# Redesigning an antibody Fv against a copper ATPase domain

The target is the HMA domain of rat copper-transporting ATPase 1.

Target sequence: VLLKMRVEGMTCHSCTSTIEGKVGKLQGVQRIKVSLDNQEATIVYQPHLITAEEIKKQIEAVGFPAF

Starting Fv, with heavy (HC) and light (LC) chains each numbered sequentially: VH: QVQLVQSGAEVKKPGSSVKVSCKASGGTSRKHYDSWVRQAPGQGLEYLGWILPVYGLTKYNEKFKGRVTITADKSTSTAYMELSSLRSEDTAVYYCARHLRSEKNPSFSLNYWGQGTMVTVSS VL: DVVMTQSPLSLPVTLGQPASISCRSSQSLQSSDGNNYLYWFQQRPGQSPRRLIYKASNRDSGVPDRFSGSGSGTDFTLKISRVEAEDVGVYYCMQNMEEPYTFGQGTKLEIK

Here is the predicted structure of the unmutated complex.
């Protein structure tokens, strides 16, 4: 399943790597790409292993509101 | 066509606080960032932090942790920077700068700058 | 913090001649997307900074084509092909690869 989330508060490029690293290692997340210019994360995940709400929670735990 | 207009110059004593305002006018993204940068006389530029007013989210350069507070009033399109426990080293011109969050902005950086506010800290 | 080092710090130039300003970062500003998160600003005497170049080599709207940026990784250059009187001021490089944003010390360009 493909998920696109708006991610706010990213003002430097290394923020994207931090989010990608944290979310990308979660069980059920197959792929993540985070764009500074678009303020957006694109995630491919397996919904029987992880929910969109848990992915959102993990991005927000890094420090960035996600919608 | 964003124009940023800052409050006037201030003279302060050591140990006091200063609050500088930055009012935006003309064109507007609803999801902009307001950043603050300072420049001591004859010196380079130093980044202080930012606010994303729509969500009230802030981040500060740790160098100024505990002394800088950035706020915003969305109804008046005005951002504020307050620096406390002033020292003579804080004498500088303080600039606000704005990032516009937009699909048409080719890069996320400091596009628009206010005119600067001189803050002089002297005994 | 990423340290940005500019050279020269003072650059007297004859009107109509080229100018070149170097900026070096303490760590790579190039990401896996191929972009370099390096910016150039111009500050004319008595004025606020103005962004000239974004992502190392792209001119902002309204910036004359005599300005060009180049470089990648840790080494970057701003060039002015033919210096004009209005180019007097201080030039800063800045990175936003990491927070906090950091600037070079500035290069003061003067007409001699």
């Amino acid at each position: 399943v493909l998920l696109k989330m708006r991610v706010e508060g990213m003002t430097c490029h290394s923020c994207t790597s931090t989010i990608e690293g944290k979310v990308g290692k979660l069980q059920g997340v197959q792929r993540i790409k985070v764009s500074l210019d678009n303020q957006e994360a694109t995630i491919v995940y397996q919904p029987h292993l992880i929910t969109a709400e848990e992915i959102k929670k993990q991005i927000e735990a890094v420090g960035f509101p996600a919608f | 066509q964003v124009q940023l207009v800052q409050s006037g110059a201030e003279v302060k004593k050591p140990g006091s606080s200063v609050k500088v305002s930055c009012k935006a006018s003309g064109g507007t993204s609803r999801k902009h960032y307001d950043s603050w940068v300072r420049q001591a006389p004859g010196q380079g530029l130093e980044y202080l932090g930012w606010i994303l007013p729509v969500y009230g989210l802030t981040k500060y350069n740790e160098k100024f942790k505990g002394r800088v507070t950035i706020t915003a009033d969305k109804s008046t399109s005005t951002a504020y920077m307050e620096l406390s426990s002033l020292r003579s080293e804080d004498t500088a011109v303080y600039y606000c700068a704005r990032h516009l969050r937009s699909e048409k902005n080719p890069s996320f950086s400091l596009n628009y700058w206010g005119q600067g506010t001189m803050v002089t800290v002297s005994s | 913090d990423v340290v940005m080092t500019q050279s020269p710090l003072s650059l007297p130039v004859t009107l109509g001649q080229p100018a070149s300003i170097s900026c070096r970062s303490s760590q790579s500003l190039q990401s896996s997307d191929g972009n370099n998160y390096l910016y150039w600003f111009q500050q004319r005497p008595g004025q606020s900074p103005r962004r000239l170049i974004y992502k190392a080599s792209n001119r902002d709207s309204g910036v004359p084509d005599r300005f060009s940026g180049s470089g990648s990784g840790t080494d970057f250059t701003l060039k002015i092909s033919r210096v004009e009187a209005e180019d007097v001021g201080v030039y800063y490089c800045m990175q936003n690869m990491e927070e906090p944003y950091t600037f070079g010390q500035g290069t003061k360009l003067e007409i001699k």

Every structure and change in binding described here is a prediction, not a measurement.

## 1. HC Y33R / LC E98V

Together, HC Y33R and LC E98V are expected to lower affinity for the target. In the starting Fv, HC Tyr33 in CDR-H1 rests against target Gly9 and Thr11 and hydrogen-bonds to Gln39 and the Gly9 backbone. LC Glu98 in CDR-L3 hydrogen-bonds to target Ser14. The variant cannot be placed reliably, and neither substitution can be blamed alone. The starting Fv remains the working design.

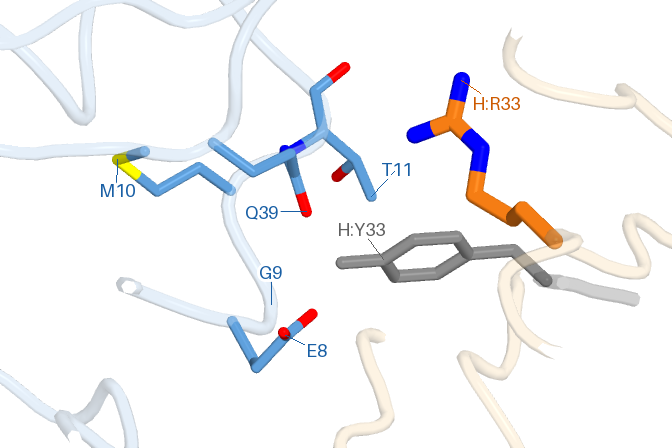
HC Y33R laid onto the starting pose, with the old side chain gray, the new one orange, and target residues including Gly9, Thr11 and Gln39 blue. Here and below, any dashes link polar atoms that lie close in one sampled model; the text goes by what most predictions agree on, which may be fewer bonds.

## 2. HC L57V

The HC L57V variant shows a predicted loss of affinity. HC Leu57 in CDR-H2 leans on target Pro65. The shorter valine may not reach that ring, though its pose is too uncertain to tell. Leucine stays.

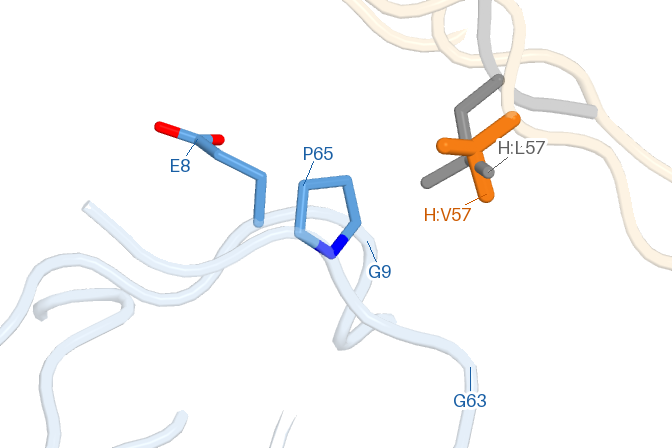
HC L57V near target Gly63 and Pro65.

## 3. HC L57S/F108L

Introduced together, HC L57S/F108L compromise predicted affinity and are dropped. HC Leu57 normally meets target Pro65, while HC Phe108 in CDR-H3 covers target Thr11 and Leu36. Shrinking both plausibly costs nonpolar contact, but there is no dependable structure to confirm it.

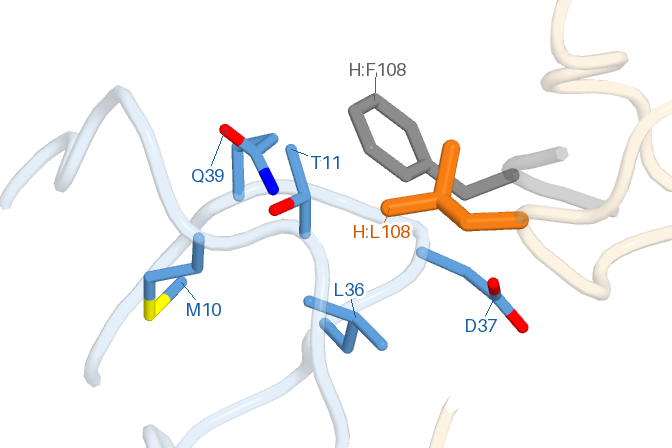
HC F108L near target Thr11 and Leu36.

## 4. HC Y55H

With HC Y55H, predicted binding holds about steady. Histidine keeps this CDR-H2 position against target Glu8 and Phe67 and adds a hydrogen bond to Glu8. Meanwhile, HC Arg101 shifts toward target Asn38 and loses its salt bridge to Glu8, so gain and loss may cancel. The working design is unchanged.

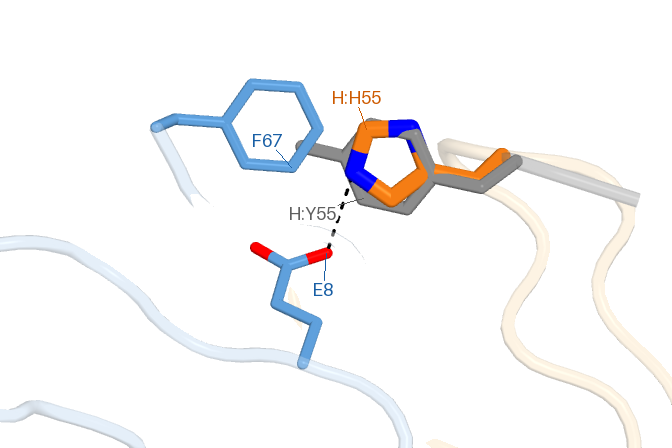
HC Y55H beside target Glu8 and Phe67.

## 5. HC Y33R

Given HC Y33R alone, the variant is expected to fall short of the working design. The substitution is therefore unfavorable even without LC E98V. No trustworthy pose emerges, but a flexible, charged arginine probably replaces the flat ring poorly against target Gly9 and Thr11. Tyrosine stays.

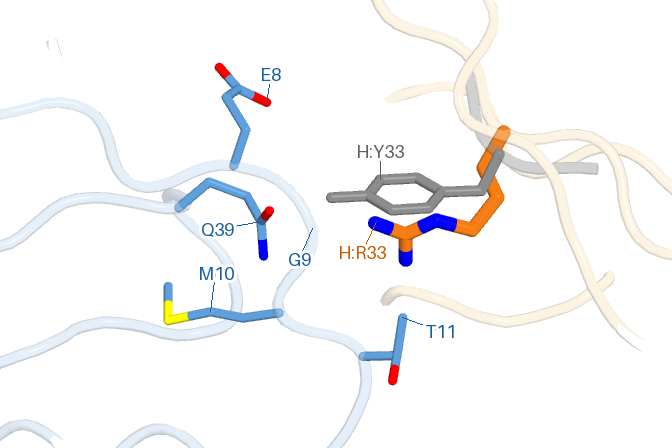
HC Y33R near target Gly9, Thr11 and Gln39.

## 6. HC R101S

HC R101S is expected to leave affinity roughly intact. HC Arg101 in CDR-H3 forms a salt bridge with target Glu8 but also lies against the positively charged target Arg6. Serine may remove attraction and repulsion together, although its placement is unresolved. The substitution is not kept.

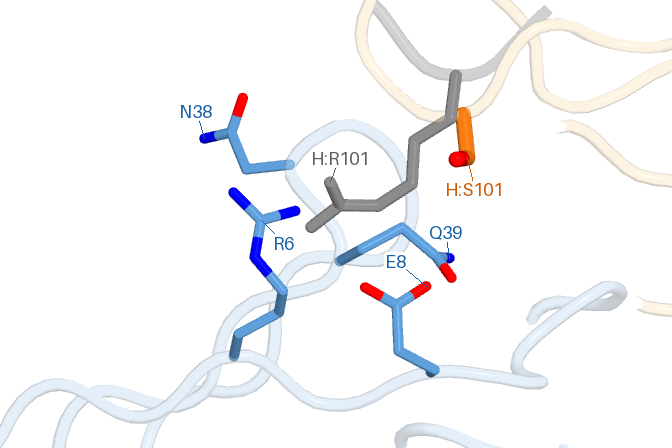
HC R101S near target Arg6, Glu8 and Gln39.

## 7. HC Y55R

The HC Y55R variant brings a predicted affinity gain. Arginine preserves the tyrosine's contacts with target Glu8 and Phe67 and forms a salt bridge to Glu8. HC Arg101 gives up both that bridge and its closeness to the charge of target Arg6. HC Arg55 is also near Arg6, so the benefit may come from a better-placed charge pair. It joins the working design.

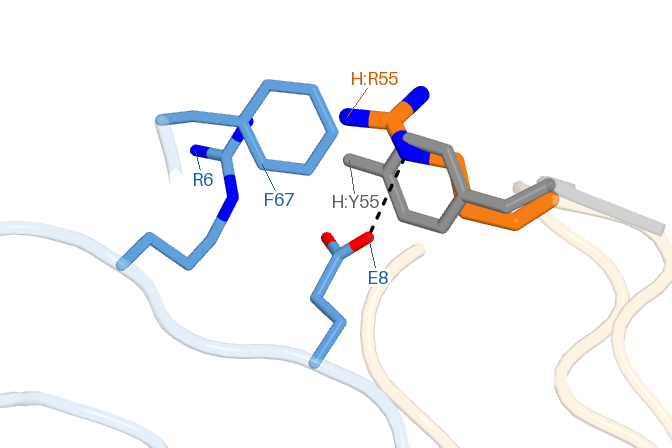
HC Y55R with target Arg6, Glu8 and Phe67.

## 8. HC F108L

Introduced alone, HC F108L reduces computed affinity. In the working design, the phenylalanine contacts target Thr11 and Asp37, and its backbone hydrogen-bonds to Asp37. Leucine instead settles against target Leu36 and Gln39 without that bond, and LC Glu98 loses its bond to target Ser14. The larger ring may hold CDR-H3 in a better position, and it stays.

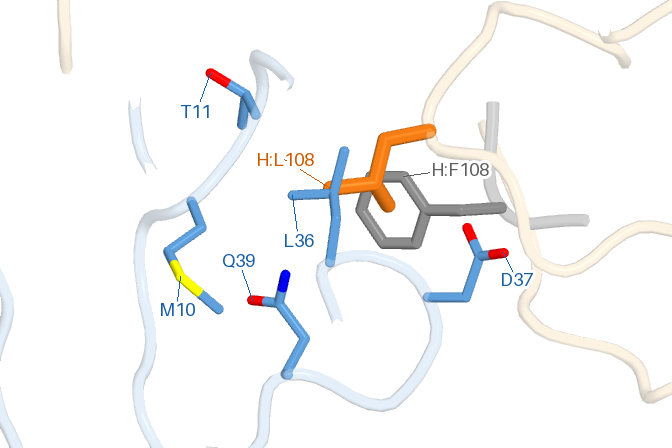
HC F108L among target Thr11, Leu36, Asp37 and Gln39.

## 9. LC M97W

With LC M97W, modelled binding improves. This CDR-L3 residue makes backbone-to-backbone hydrogen bonds with target His13 and Ser14. Tryptophan keeps these and still lies against His13, but its other Ser14 contacts disappear, as does the bond from LC Glu98 to that serine. The contacts do not explain the gain. LC Trp97 is carried forward.

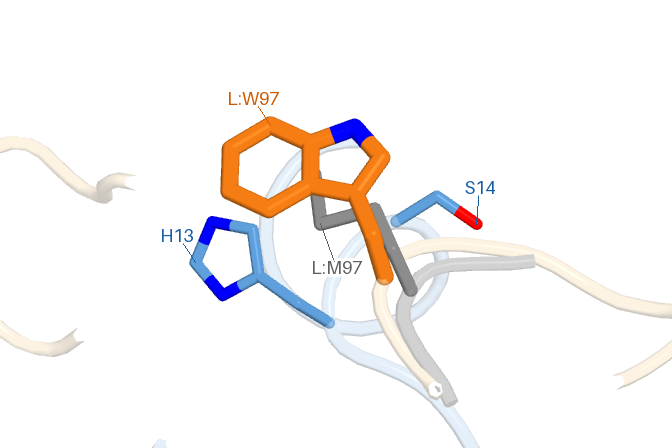
LC M97W beside target His13 and Ser14.

## 10. HC K31R/R101K

Given HC K31R/R101K, the variant is expected to surpass the working design. In CDR-H1, HC Arg31 stays against target Arg6, as lysine did, but adds a salt bridge to Glu8. HC Lys101 keeps the hydrogen bond that arginine now makes to target Asn38, and rests against Asp37 instead of bonding to its backbone. Both substitutions preserve charge, suggesting that reach and geometry matter, though their effects cannot be separated. Both are kept.

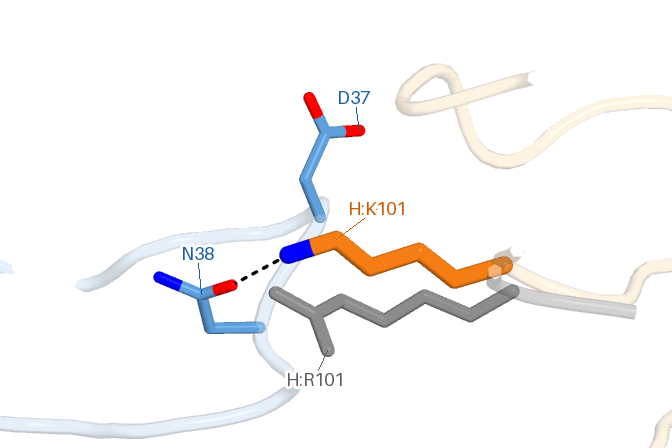
HC R101K beside target Asp37 and Asn38.

## 11. HC Y33N

HC Y33N is expected to lower affinity sharply. Asparagine still bonds to the target Gly9 backbone and touches Gly9 and Thr11, but loses both the packing and the hydrogen bond with Gln39. HC Arg55 and Phe108 also lose close contact with target Glu8 and Leu36, respectively. Tyrosine seems to supply reach and to support its neighbors, and it is retained.

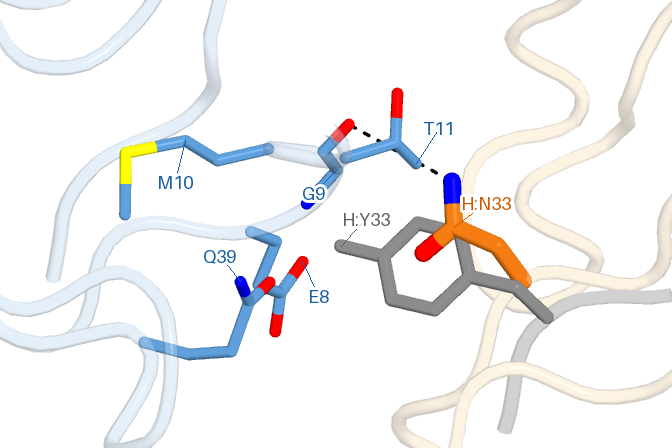
HC Y33N with target Gly9, Thr11 and Gln39.

## 12. HC S109T / LC S31T

Combining HC S109T with LC S31T yields a predicted gain in affinity. HC position 109 in CDR-H3 has no lasting target contact as either residue, and LC position 31 in CDR-L1 touches target His13 either way. Elsewhere, LC Tyr37 gains contact with target Leu36. The branched threonines might steady their loops, but neither can be credited alone. Both enter the working design.

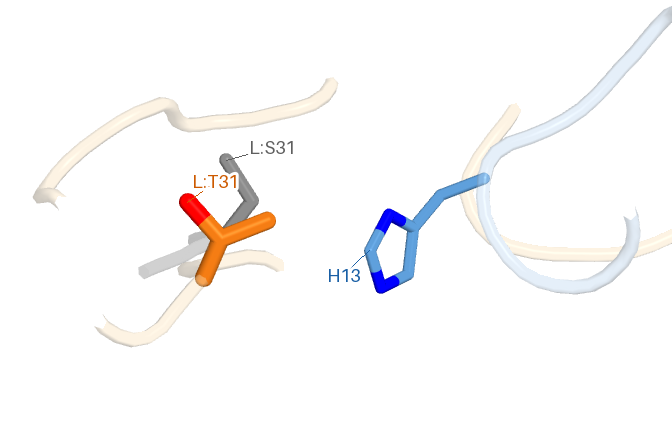
LC S31T beside target His13.

## 13. HC F108H

Placed in the working design, HC F108H compromises predicted affinity. Histidine retains the contacts with target Asp37 and adds a hydrogen bond to the Leu36 backbone, but no longer nestles against Leu36 and Gln39. The new polar bond apparently cannot repay the lost packing, so phenylalanine stays.

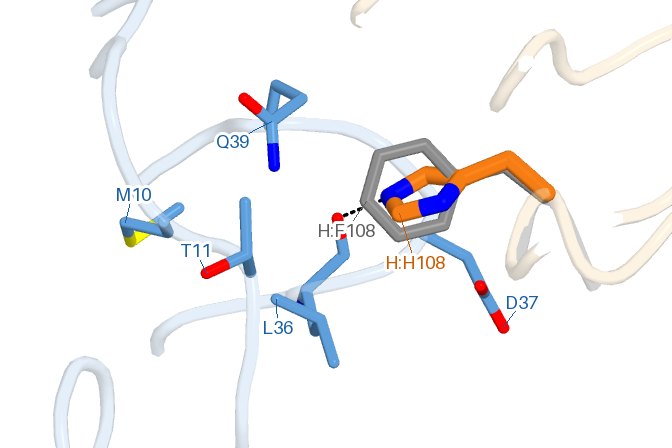
HC F108H with target Leu36, Asp37 and Gln39.

## 14. HC K101G/S107L

With HC K101G/S107L, computed binding weakens. HC Lys101 touches target Asp37 and bonds to Asn38, while HC Ser107, also in CDR-H3, bonds to target Asp37. Neither replacement holds a stable target contact, and HC Phe108 loses its backbone bond to target Asp37 and its contact with Gln39. The loop's grip appears to loosen, though each substitution's share is unknown. Neither is kept.

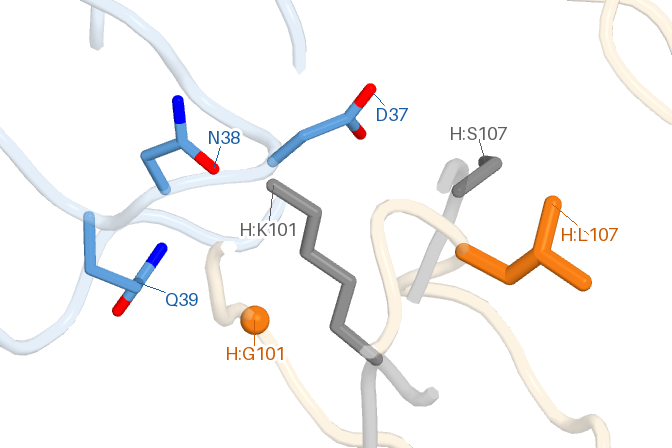
HC K101G/S107L near target Asp37, Asn38 and Gln39.

## 15. HC S107D

Given HC S107D, the variant is expected to bind less well than the working design. Serine's hydrogen bond to target Asp37 gives way to neighboring negative charges, which probably repel. LC Trp97 gains contacts with target Ser14, while LC Thr31 and Tyr37 lose theirs with target His13 and Leu36, respectively. Serine stays.

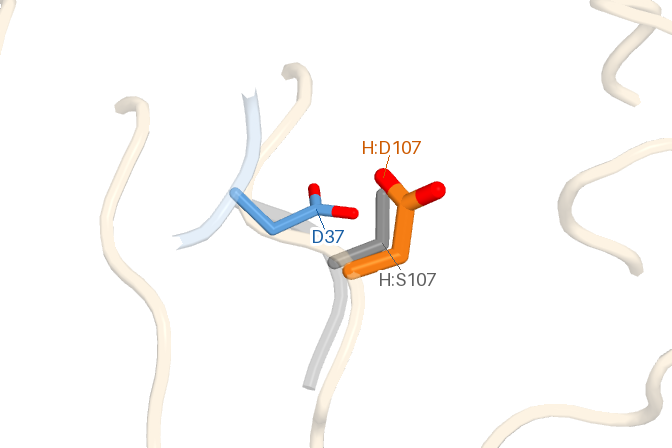
HC S107D beside target Asp37.

## 16. HC Y33V

HC Y33V is expected to reduce affinity. By now the tyrosine hydrogen-bonds to target Gln39 and the backbones of Gly9 and Met10, while lying against Gly9, Thr11 and Gln39. Valine, whose side chain cannot hydrogen-bond, touches only Thr11. As with asparagine, HC Arg55 and Phe108 lose some packing, again suggesting that tyrosine supports its neighbors. The substitution is dropped.

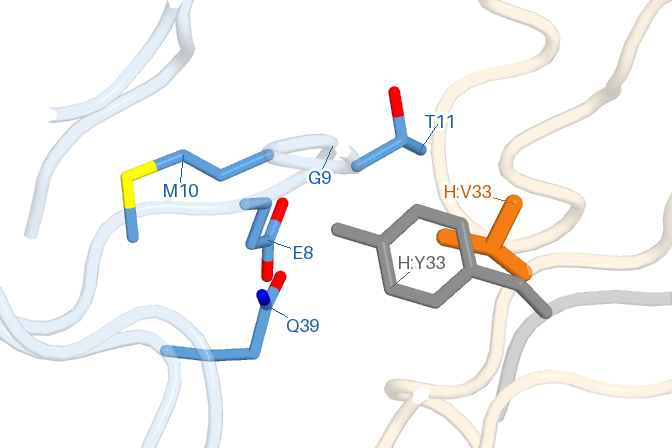
HC Y33V with target Gly9, Met10, Thr11 and Gln39.

## What the predictions favor

The best overall is design 12, which carries HC K31R/Y55R/R101K/S109T and LC S31T/M97W. It is predicted to bind far better than the starting Fv, and its interface is modelled with confidence.

Final sequence: VH: QVQLVQSGAEVKKPGSSVKVSCKASGGTSRRHYDSWVRQAPGQGLEYLGWILPVRGLTKYNEKFKGRVTITADKSTSTAYMELSSLRSEDTAVYYCARHLKSEKNPSFTLNYWGQGTMVTVSS VL: DVVMTQSPLSLPVTLGQPASISCRSSQSLQTSDGNNYLYWFQQRPGQSPRRLIYKASNRDSGVPDRFSGSGSGTDFTLKISRVEAEDVGVYYCMQNWEEPYTFGQGTKLEIK

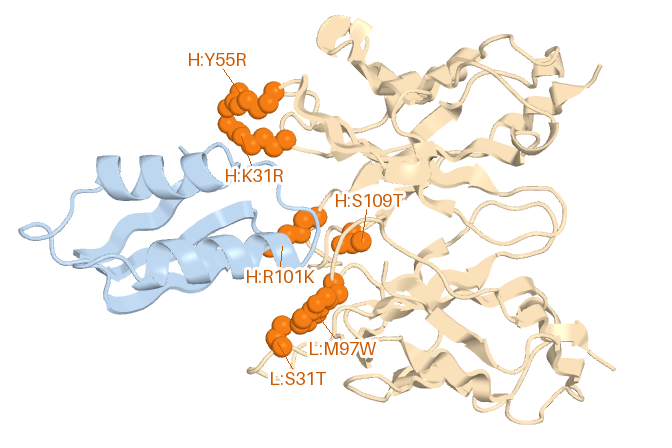
The final complex, with the target pale blue, the binder pale orange, and side chains that differ from the start as orange spheres.

The predictions favor an aromatic core: tyrosine at HC 33, spanning the target's Gly9–Thr11 loop and Gln39, and phenylalanine at HC 108, against target Leu36, Asp37 and Gln39.

Around that core, they favor arginine at HC 55 to pair with target Glu8, and a small, neutral hydrogen-bond donor, serine, at HC 107 facing target Asp37. HC Arg31 and Lys101 are supported only as a pair, and the Arg31 salt bridge is absent from the final model. The threonines at HC 109 and LC 31 are likewise supported only together.

On the light chain, tryptophan is preferred to methionine at LC 97, where the backbone holds target His13 and Ser14. HC Trp50, LC Glu99 and LC Tyr101 surround target Thr11, while LC Asp33 and Lys55 pair with target Lys33 and Asp37, respectively, though no design tests these positions.

The predictions argue against shortening HC Leu57, placing a negative charge at HC 107, stripping the polar side chains from HC 101 and 107 together, or putting leucine or histidine at HC 108. Above all, they disfavor trading HC Tyr33 for a smaller or positively charged residue.